# Mutating a nanobody against lysozyme

A tyrosine, with its broad ring and polar tip, lies in a surface loop of the target, lysozyme. Neighbouring loops and short stretches of helix make up the rest of the site. The binder is a nanobody with three variable loops, CDR1 to CDR3. All structures and effects on binding here are computed from predicted interfaces, not measured.

Target sequence: MQQGYRYERTAPAGKAFAPGFAPELTPADMLSLGVFCGKYMTDCTAEFPASWFENAKLAGDRPDCSLNYFGVRASTPLRVWIEKGWIHPDDPRGWFQWYCRYYSGRRMPVEDRRQVARWRAFRRHAAQIVKNCNPGDPFCRPKQRQALLQWAYDSRIL

Starting nanobody: QVQLQESGGGLVQAGGSLRLSCTASGRTSTIADYGWFRQAPGKEREFVATVLSGGDYTDYADSVKGRFTISRDNAKNTVYLQMNSLKPEDTAVYYCAAALSPRGRDLEYFRYWGQGTQVTVSS

Predicted structure:
Amino acid sequence: MQQGYRYERTAPAGKAFAPGFAPELTPADMLSLGVFCGKYMTDCTAEFPASWFENAKLAGDRPDCSLNYFGVRASTPLRVWIEKGWIHPDDPRGWFQWYCRYYSGRRMPVEDRRQVARWRAFRRHAAQIVKNCNPGDPFCRPKQRQALLQWAYDSRIL
Amino acid sequence: QVQLQESGGGLVQAGGSLRLSCTASGRTSTIADYGWFRQAPGKEREFVATVLSGGDYTDYADSVKGRFTISRDNAKNTVYLQMNSLKPEDTAVYYCAAALSPRGRDLEYFRYWGQGTQVTVSS
Repeated sequence: MQQGYRYERTAPAGKAFAPGFAPELTPADMLSLGVFCGKYMTDCTAEFPASWFENAKLAGDRPDCSLNYFGVRASTPLRVWIEKGWIHPDDPRGWFQWYCRYYSGRRMPVEDRRQVARWRAFRRHAAQIVKNCNPGDPFCRPKQRQALLQWAYDSRIL
Repeated sequence: QVQLQESGGGLVQAGGSLRLSCTASGRTSTIADYGWFRQAPGKEREFVATVLSGGDYTDYADSVKGRFTISRDNAKNTVYLQMNSLKPEDTAVYYCAAALSPRGRDLEYFRYWGQGTQVTVSS
């Protein structure tokens, strides 16, 4: 958590999501499956429930992409996100930081609509896997499948 | 952080059947892939079968296709190997294995291993 940042939780955890926002994985699900090479959340355990981390795949000192469910790196570097203007000042780590806080009950109406729209647009990657892969084959397009997991889509079943 | 325990091995005549079980404990939600491997005396450990923990994808060694079936019950944290039409060349110690990501048949990517269970097929 960034120093000095505080926010209100005005919705119950895991509930009252915006219409049309239906993530297929909870933050705890994503952490236990293996996302972001295990490094993204190593310094956030005080902000979120301890239960999210009981089975989390977290790296030590360095990112370890063997911890990712599909075993590959699938994240766009943070510097690219910043250069493209994708980062809101309150969520400097990007979409997954927004999602964890939204899931926990933080509401920021304008920002939430923007991030839900980005989540919805990412669904096209699921359609590409369905078109081009045998169902459930983890060796077909593993980078795209890993990226989908990191956006809370369950690409294991596609 | 994951422990695996095999059971169901034994002596069986050629043409017979056995069902192996492997129960996982510990951080089982981190497992992506279960596998069965086997090692005959004087030989290297070889791939037998694999199943994903979060889907129905399976893979089999050519030598066991059509005879062996891998399955899982996530509620019981248990994976099974149904072995039918057994042959003397199936005689081996059978090992249950678990991986944190689906990496195919390579035993080097399976992080956790059971102690093994002996299967002996007599002619």

Numbering is sequential along each chain rather than by an antibody scheme. Each variant is compared with the parent, the best design so far. The first parent is the starting nanobody, which cannot be placed reliably on the target.

Variant 1. Gly54→Phe in CDR2 and Arg103→Lys in CDR3 are together predicted to bind better. A defined complex appears, with Phe54 resting on target Arg156 and Ile157, whose aliphatic portions suit an aromatic ring. Lys103 lies against target Gly71 and hydrogen-bonds to its backbone. Neither mutation can be credited alone, and both enter the parent.

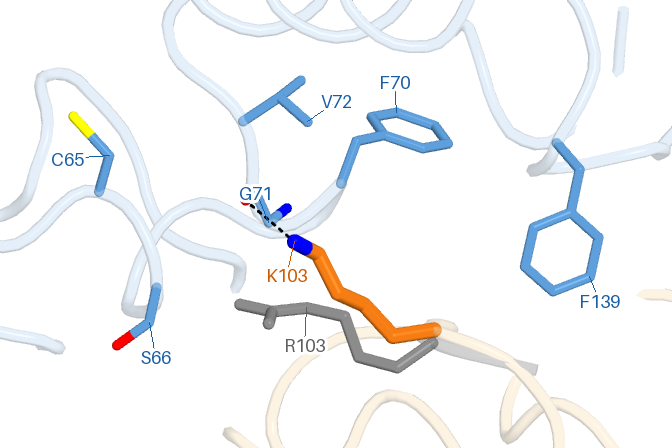
Arg103→Lys near target Phe70, Gly71 and Val72, with the old side chain gray, the new one orange and target residues blue. These views use one predicted model apiece and draw its polar contacts as dashes; only those that persist from model to model count as bonds in the text.

Variant 2. With Lys103→Gln, the nanobody is predicted to bind worse. Lysine reached target Gly71, whereas the shorter, neutral glutamine leaves the whole pose uncertain. Length or positive charge may matter here, and Lys103 stays.

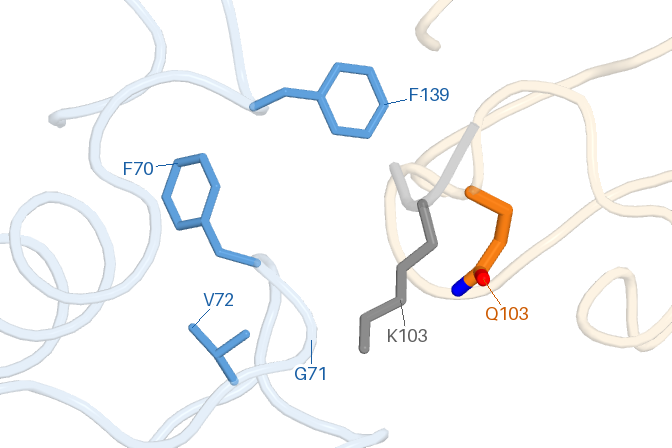
Lys103→Gln beside target Phe70, Gly71 and Val72.

Variant 3. Pro102→Val, in CDR3, gives a design predicted to bind far better. Proline touched target Tyr69 and Pro138; valine keeps both, adds Phe70 and forms a backbone-to-backbone hydrogen bond with Tyr69. Valine has the backbone NH that proline lacks, plus a branched hydrophobic side chain, and both probably help. Although binder Ser29 loses a hydrogen bond to target Asn55, this becomes the parent.

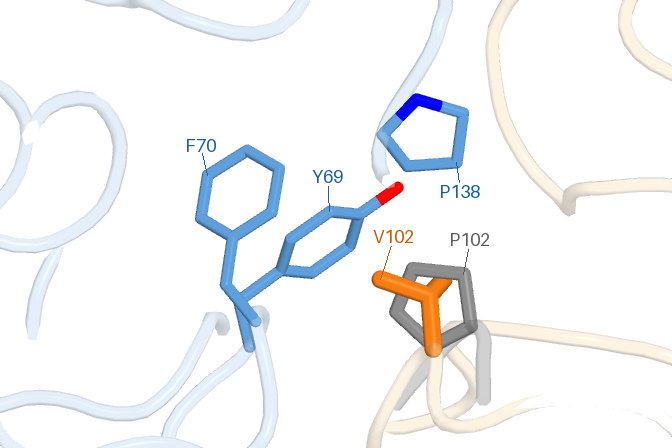
Pro102→Val with target Tyr69, Phe70 and Pro138.

Variant 4. Leu100→His, also in CDR3, is predicted to bind far worse. Like leucine, histidine lies against target Lys57 and hydrogen-bonds to it through the backbone, and it also reaches Leu67. These contacts do not explain the drop. Perhaps a polar ring fits less well than leucine along the lysine's hydrocarbon stem. Leu100 is kept.

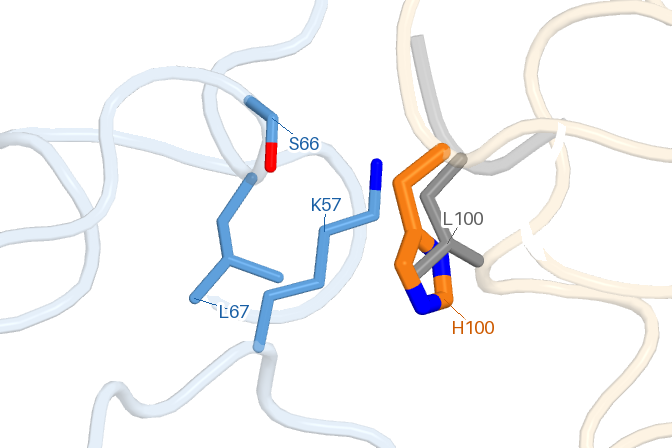
Leu100→His near target Lys57, Ser66 and Leu67.

Variant 5. For Gly104→Arg in CDR3, the prediction is far worse binding. Glycine only grazed target Phe139, yet with arginine no reliable complex emerges. The loop may need glycine's flexibility or lack room for a long side chain. The parent stands.

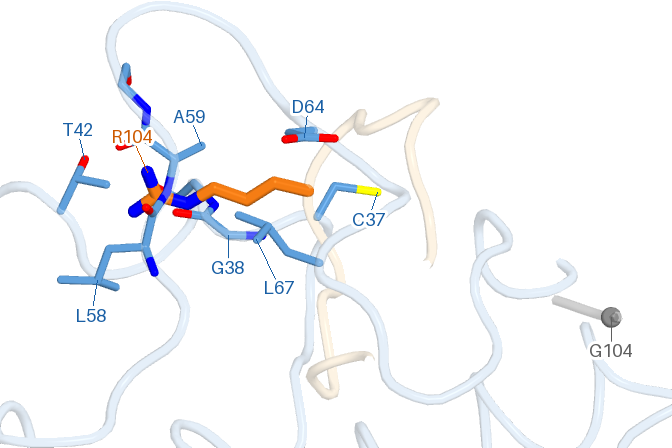
Gly104→Arg laid onto the parent's pose, with target residues including Lys39, Asp64 and Leu67.

Variant 6. The CDR2 mutation Leu52→Gly is predicted to bind far worse. Leucine sat against target Pro138, and without it the binder's placement becomes doubtful. Glycine offers no side chain to cover the nonpolar proline ring and may also loosen the loop. Leu52 remains.

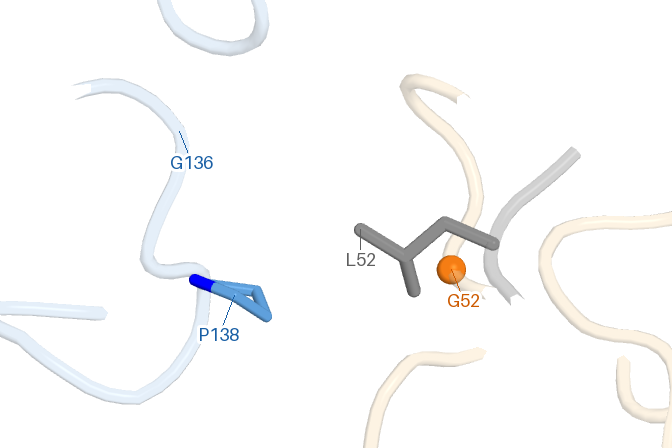
Leu52→Gly laid onto the parent's pose, near target Gly136 and Pro138.

Variant 7. Ser29→Gln, in CDR1, leaves predicted binding about the same. Serine brushed target Ser32 and Asn55, while the longer glutamine presses against Asn55 and hydrogen-bonds to it. Binder Arg27, however, loses its bond to the Asn55 backbone, so the gain and loss may cancel. The mutation is not carried forward.

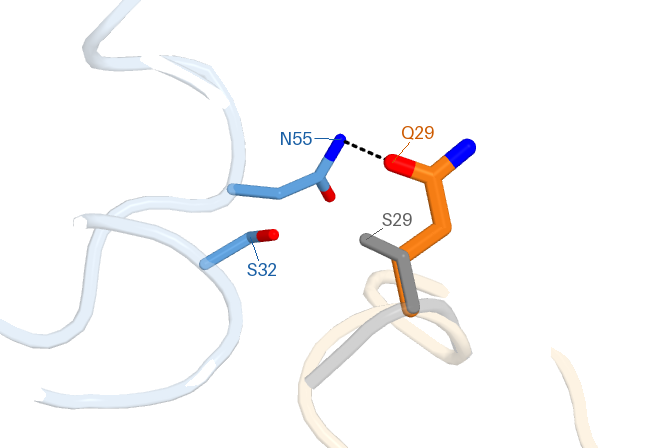
Ser29→Gln beside target Ser32 and Asn55.

Variant 8. Back in CDR3, Val102→Ile is predicted to bind better. Isoleucine preserves valine's backbone bond with target Tyr69 and its contacts with Tyr69, Phe70 and Pro138, and extends to Phe139. One extra carbon seems to fill this hydrophobic patch more completely. The Ile102 variant is the new parent.

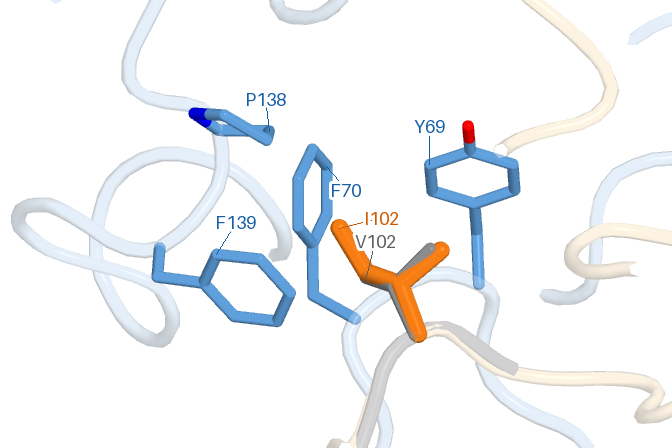
Val102→Ile among target Tyr69, Phe70, Pro138 and Phe139.

Variant 9. Next door, Ser101→Tyr yields far worse predicted binding. Serine lightly touched target Ser66, Asn68, Tyr69 and Gly71. Tyrosine leans on Ser66, Tyr69 and Gly71, but binder Lys103 loses its contact with Gly71. The ring plausibly crowds its neighbours, a cost not offset by a new bond from binder Ser29 to target Asn55. Ser101 stays.

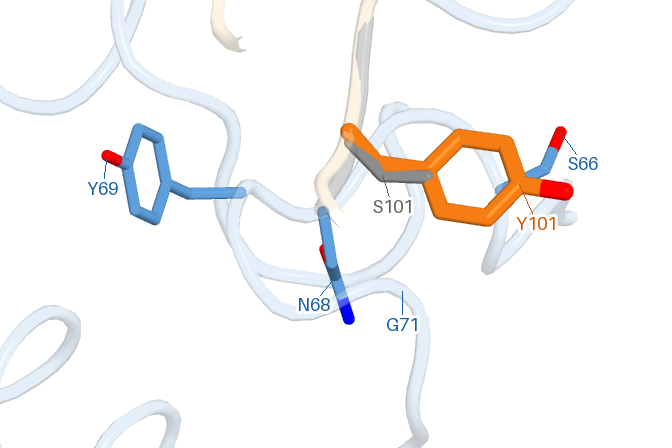
Ser101→Tyr with target Ser66, Asn68, Tyr69 and Gly71.

Variant 10. Combining Ala32→Pro in CDR1 with Ile102→Gly in CDR3 gives a nanobody predicted to bind far worse. Both original residues touched target Tyr69, and the double mutant has no dependable pose. Glycine removes the side chain filling the hydrophobic patch, while proline could distort CDR1. Their effects cannot be separated, and neither is kept.

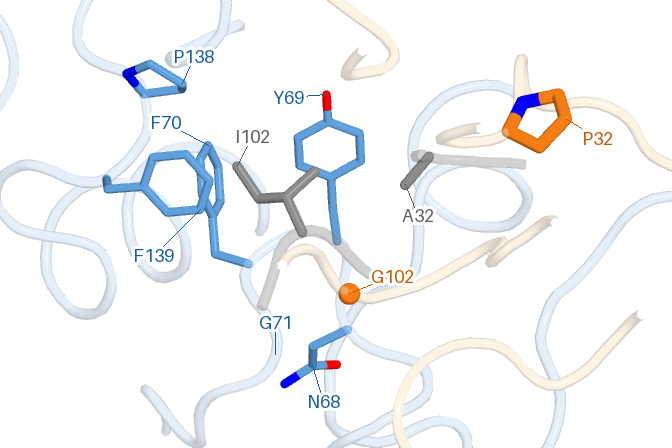
Ile102→Gly and Ala32→Pro laid onto the parent's pose, near target Tyr69, Phe70, Pro138 and Phe139.

Variant 11. Tyr57→Trp, in CDR2, is predicted to bind about as well as the parent. Tyrosine covered target Pro138 and Phe139, and tryptophan spreads further, onto Gly136 and Asp137. Either ring apparently serves, with the extra area adding little. The parent retains Tyr57.

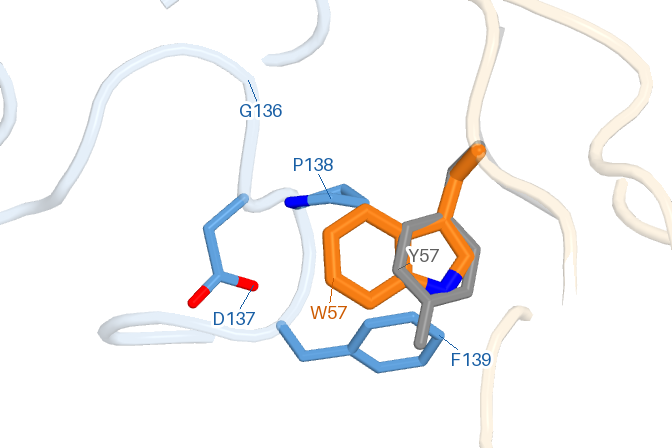
Tyr57→Trp against target Gly136, Asp137, Pro138 and Phe139.

Variant 12. With Thr30→Gln in CDR1, predicted binding is essentially unchanged. Glutamine keeps threonine's contacts with target Asn55 and Lys57, including the backbone bond to Lys57, and adds hydrogen bonds to the Asn55 and Ala56 backbones. Binder Arg27 loses its own bond to Ala56, which suggests another exchange of polar partners. Thr30 stays.

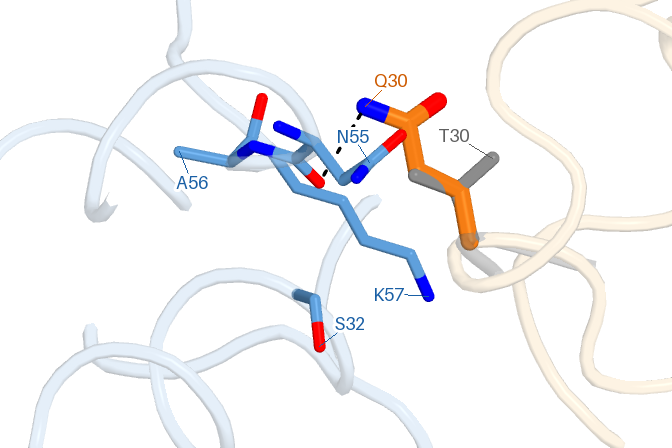
Thr30→Gln near target Asn55, Ala56 and Lys57.

Variant 13. Thr30→Ser in CDR1 and Lys103→Arg in CDR3 together make little difference to predicted binding. Serine holds on to target Lys57 but leaves Asn55, which binder Ser29 now touches and hydrogen-bonds to. Binder Ser101 gains a bond to the target's Ser66 backbone. Arginine rests on target Gly71 as lysine did, consistent with a long, positive side chain suiting that spot. The parent is unchanged.

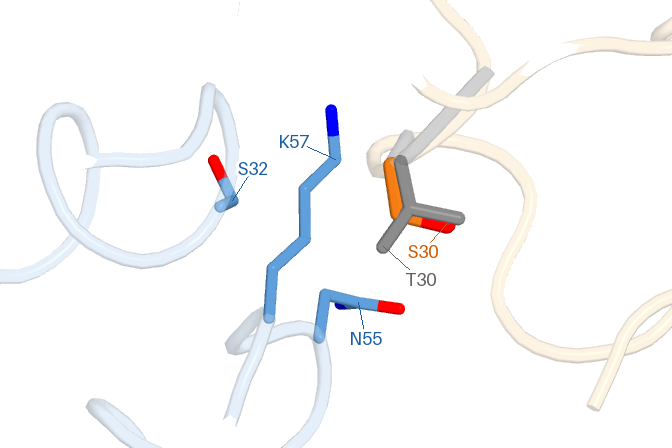
Thr30→Ser near target Ser32, Asn55 and Lys57.

Variant 14. The CDR3 pair Ser101→Arg and Gly104→Asn is predicted to bind far worse. Where serine made only light contact, arginine lies on target Ser66 and Gly71 and bonds to the Gly71 backbone. Asn104, like glycine, just skims target Phe139. Binder Lys103 again loses Gly71, echoing the crowding inferred for Tyr101, though either mutation could be responsible. Both are dropped.

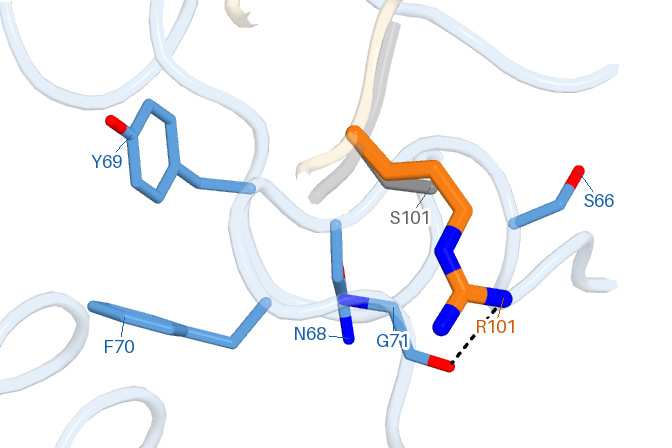
Ser101→Arg beside target Ser66, Tyr69 and Gly71.

Variant 15. Tyr57→Gly, in CDR2, makes predicted binding far worse. The tyrosine's contacts with target Pro138 and Phe139 vanish, and glycine makes no lasting contact in their place. Binder Lys103 regains a hydrogen bond to the target's Gly71 backbone, apparently too little to replace the ring. Tyr57 is kept.

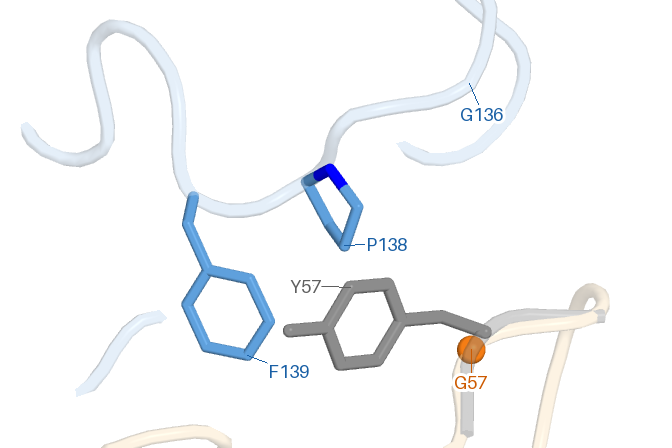
Tyr57→Gly near target Gly136, Pro138 and Phe139.

Variant 16. At the same position, Tyr57→Ala is predicted to bind worse. Alanine also fails to hold target Pro138 and Phe139. The penalty is milder than with glycine, perhaps because alanine keeps the backbone more ordered. Since tryptophan is tolerated, a large ring seems to be what counts, and the parent stands.

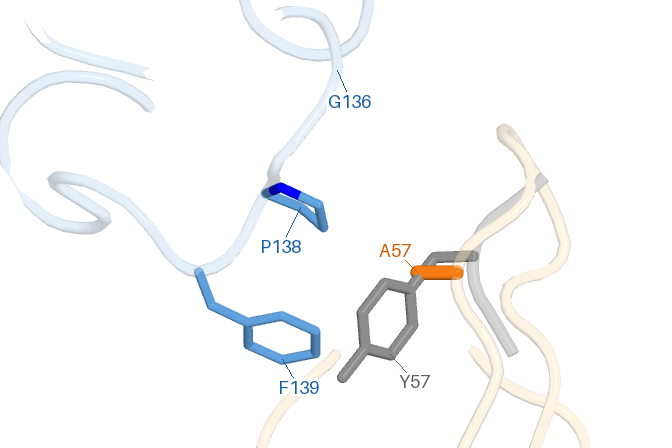
Tyr57→Ala near target Gly136, Pro138 and Phe139.

The best design overall is variant 8, carrying Gly54→Phe, Pro102→Ile and Arg103→Lys. It has a confidently modelled interface and is predicted to bind far better than the starting nanobody.

Final nanobody: QVQLQESGGGLVQAGGSLRLSCTASGRTSTIADYGWFRQAPGKEREFVATVLSFGDYTDYADSVKGRFTISRDNAKNTVYLQMNSLKPEDTAVYYCAAALSIKGRDLEYFRYWGQGTQVTVSS

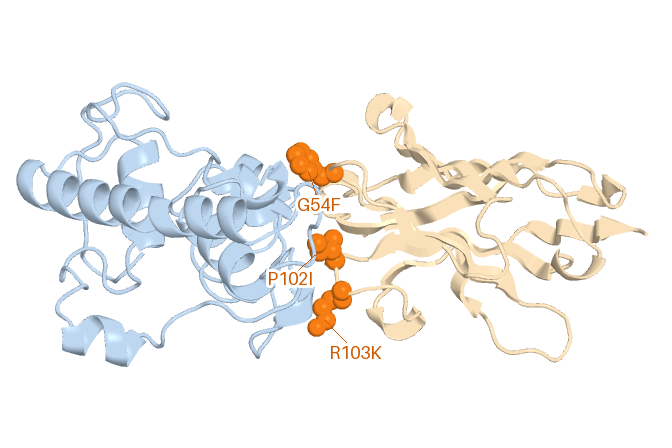
The final complex, with the target pale blue, the binder pale orange and side chains that differ from the start as orange spheres.

Above all, the predictions favor covering the target's hydrophobic patch of Tyr69, Phe70, Pro138 and Phe139. Binder position 102 does best with isoleucine, which fills the patch while its backbone bonds to Tyr69. Leucine at 52 and an aromatic ring at 57 complete the cover. Binder Ala32 on target Tyr69 and binder Phe54 on target Arg156 and Ile157 add packing, though neither is tested alone.

Around this core, the models favor leucine at binder position 100 against target Lys57, and a long, positive side chain at 103 against target Gly71. Binder Arg27 and Thr30 hydrogen-bond to the target's Glu54-to-Lys57 stretch, where the polar swaps tried at 29 and 30 bring no predicted gain. Binder Arg111, never mutated, forms a salt bridge with target Asp64 and a hydrogen bond with target Ser66.

The predictions argue against stripping side chains from binder positions 52 and 57, and against proline at 102, histidine at 100 or glutamine at 103. They also favor keeping Ser101 and Gly104 small, even when a larger residue offers more contact.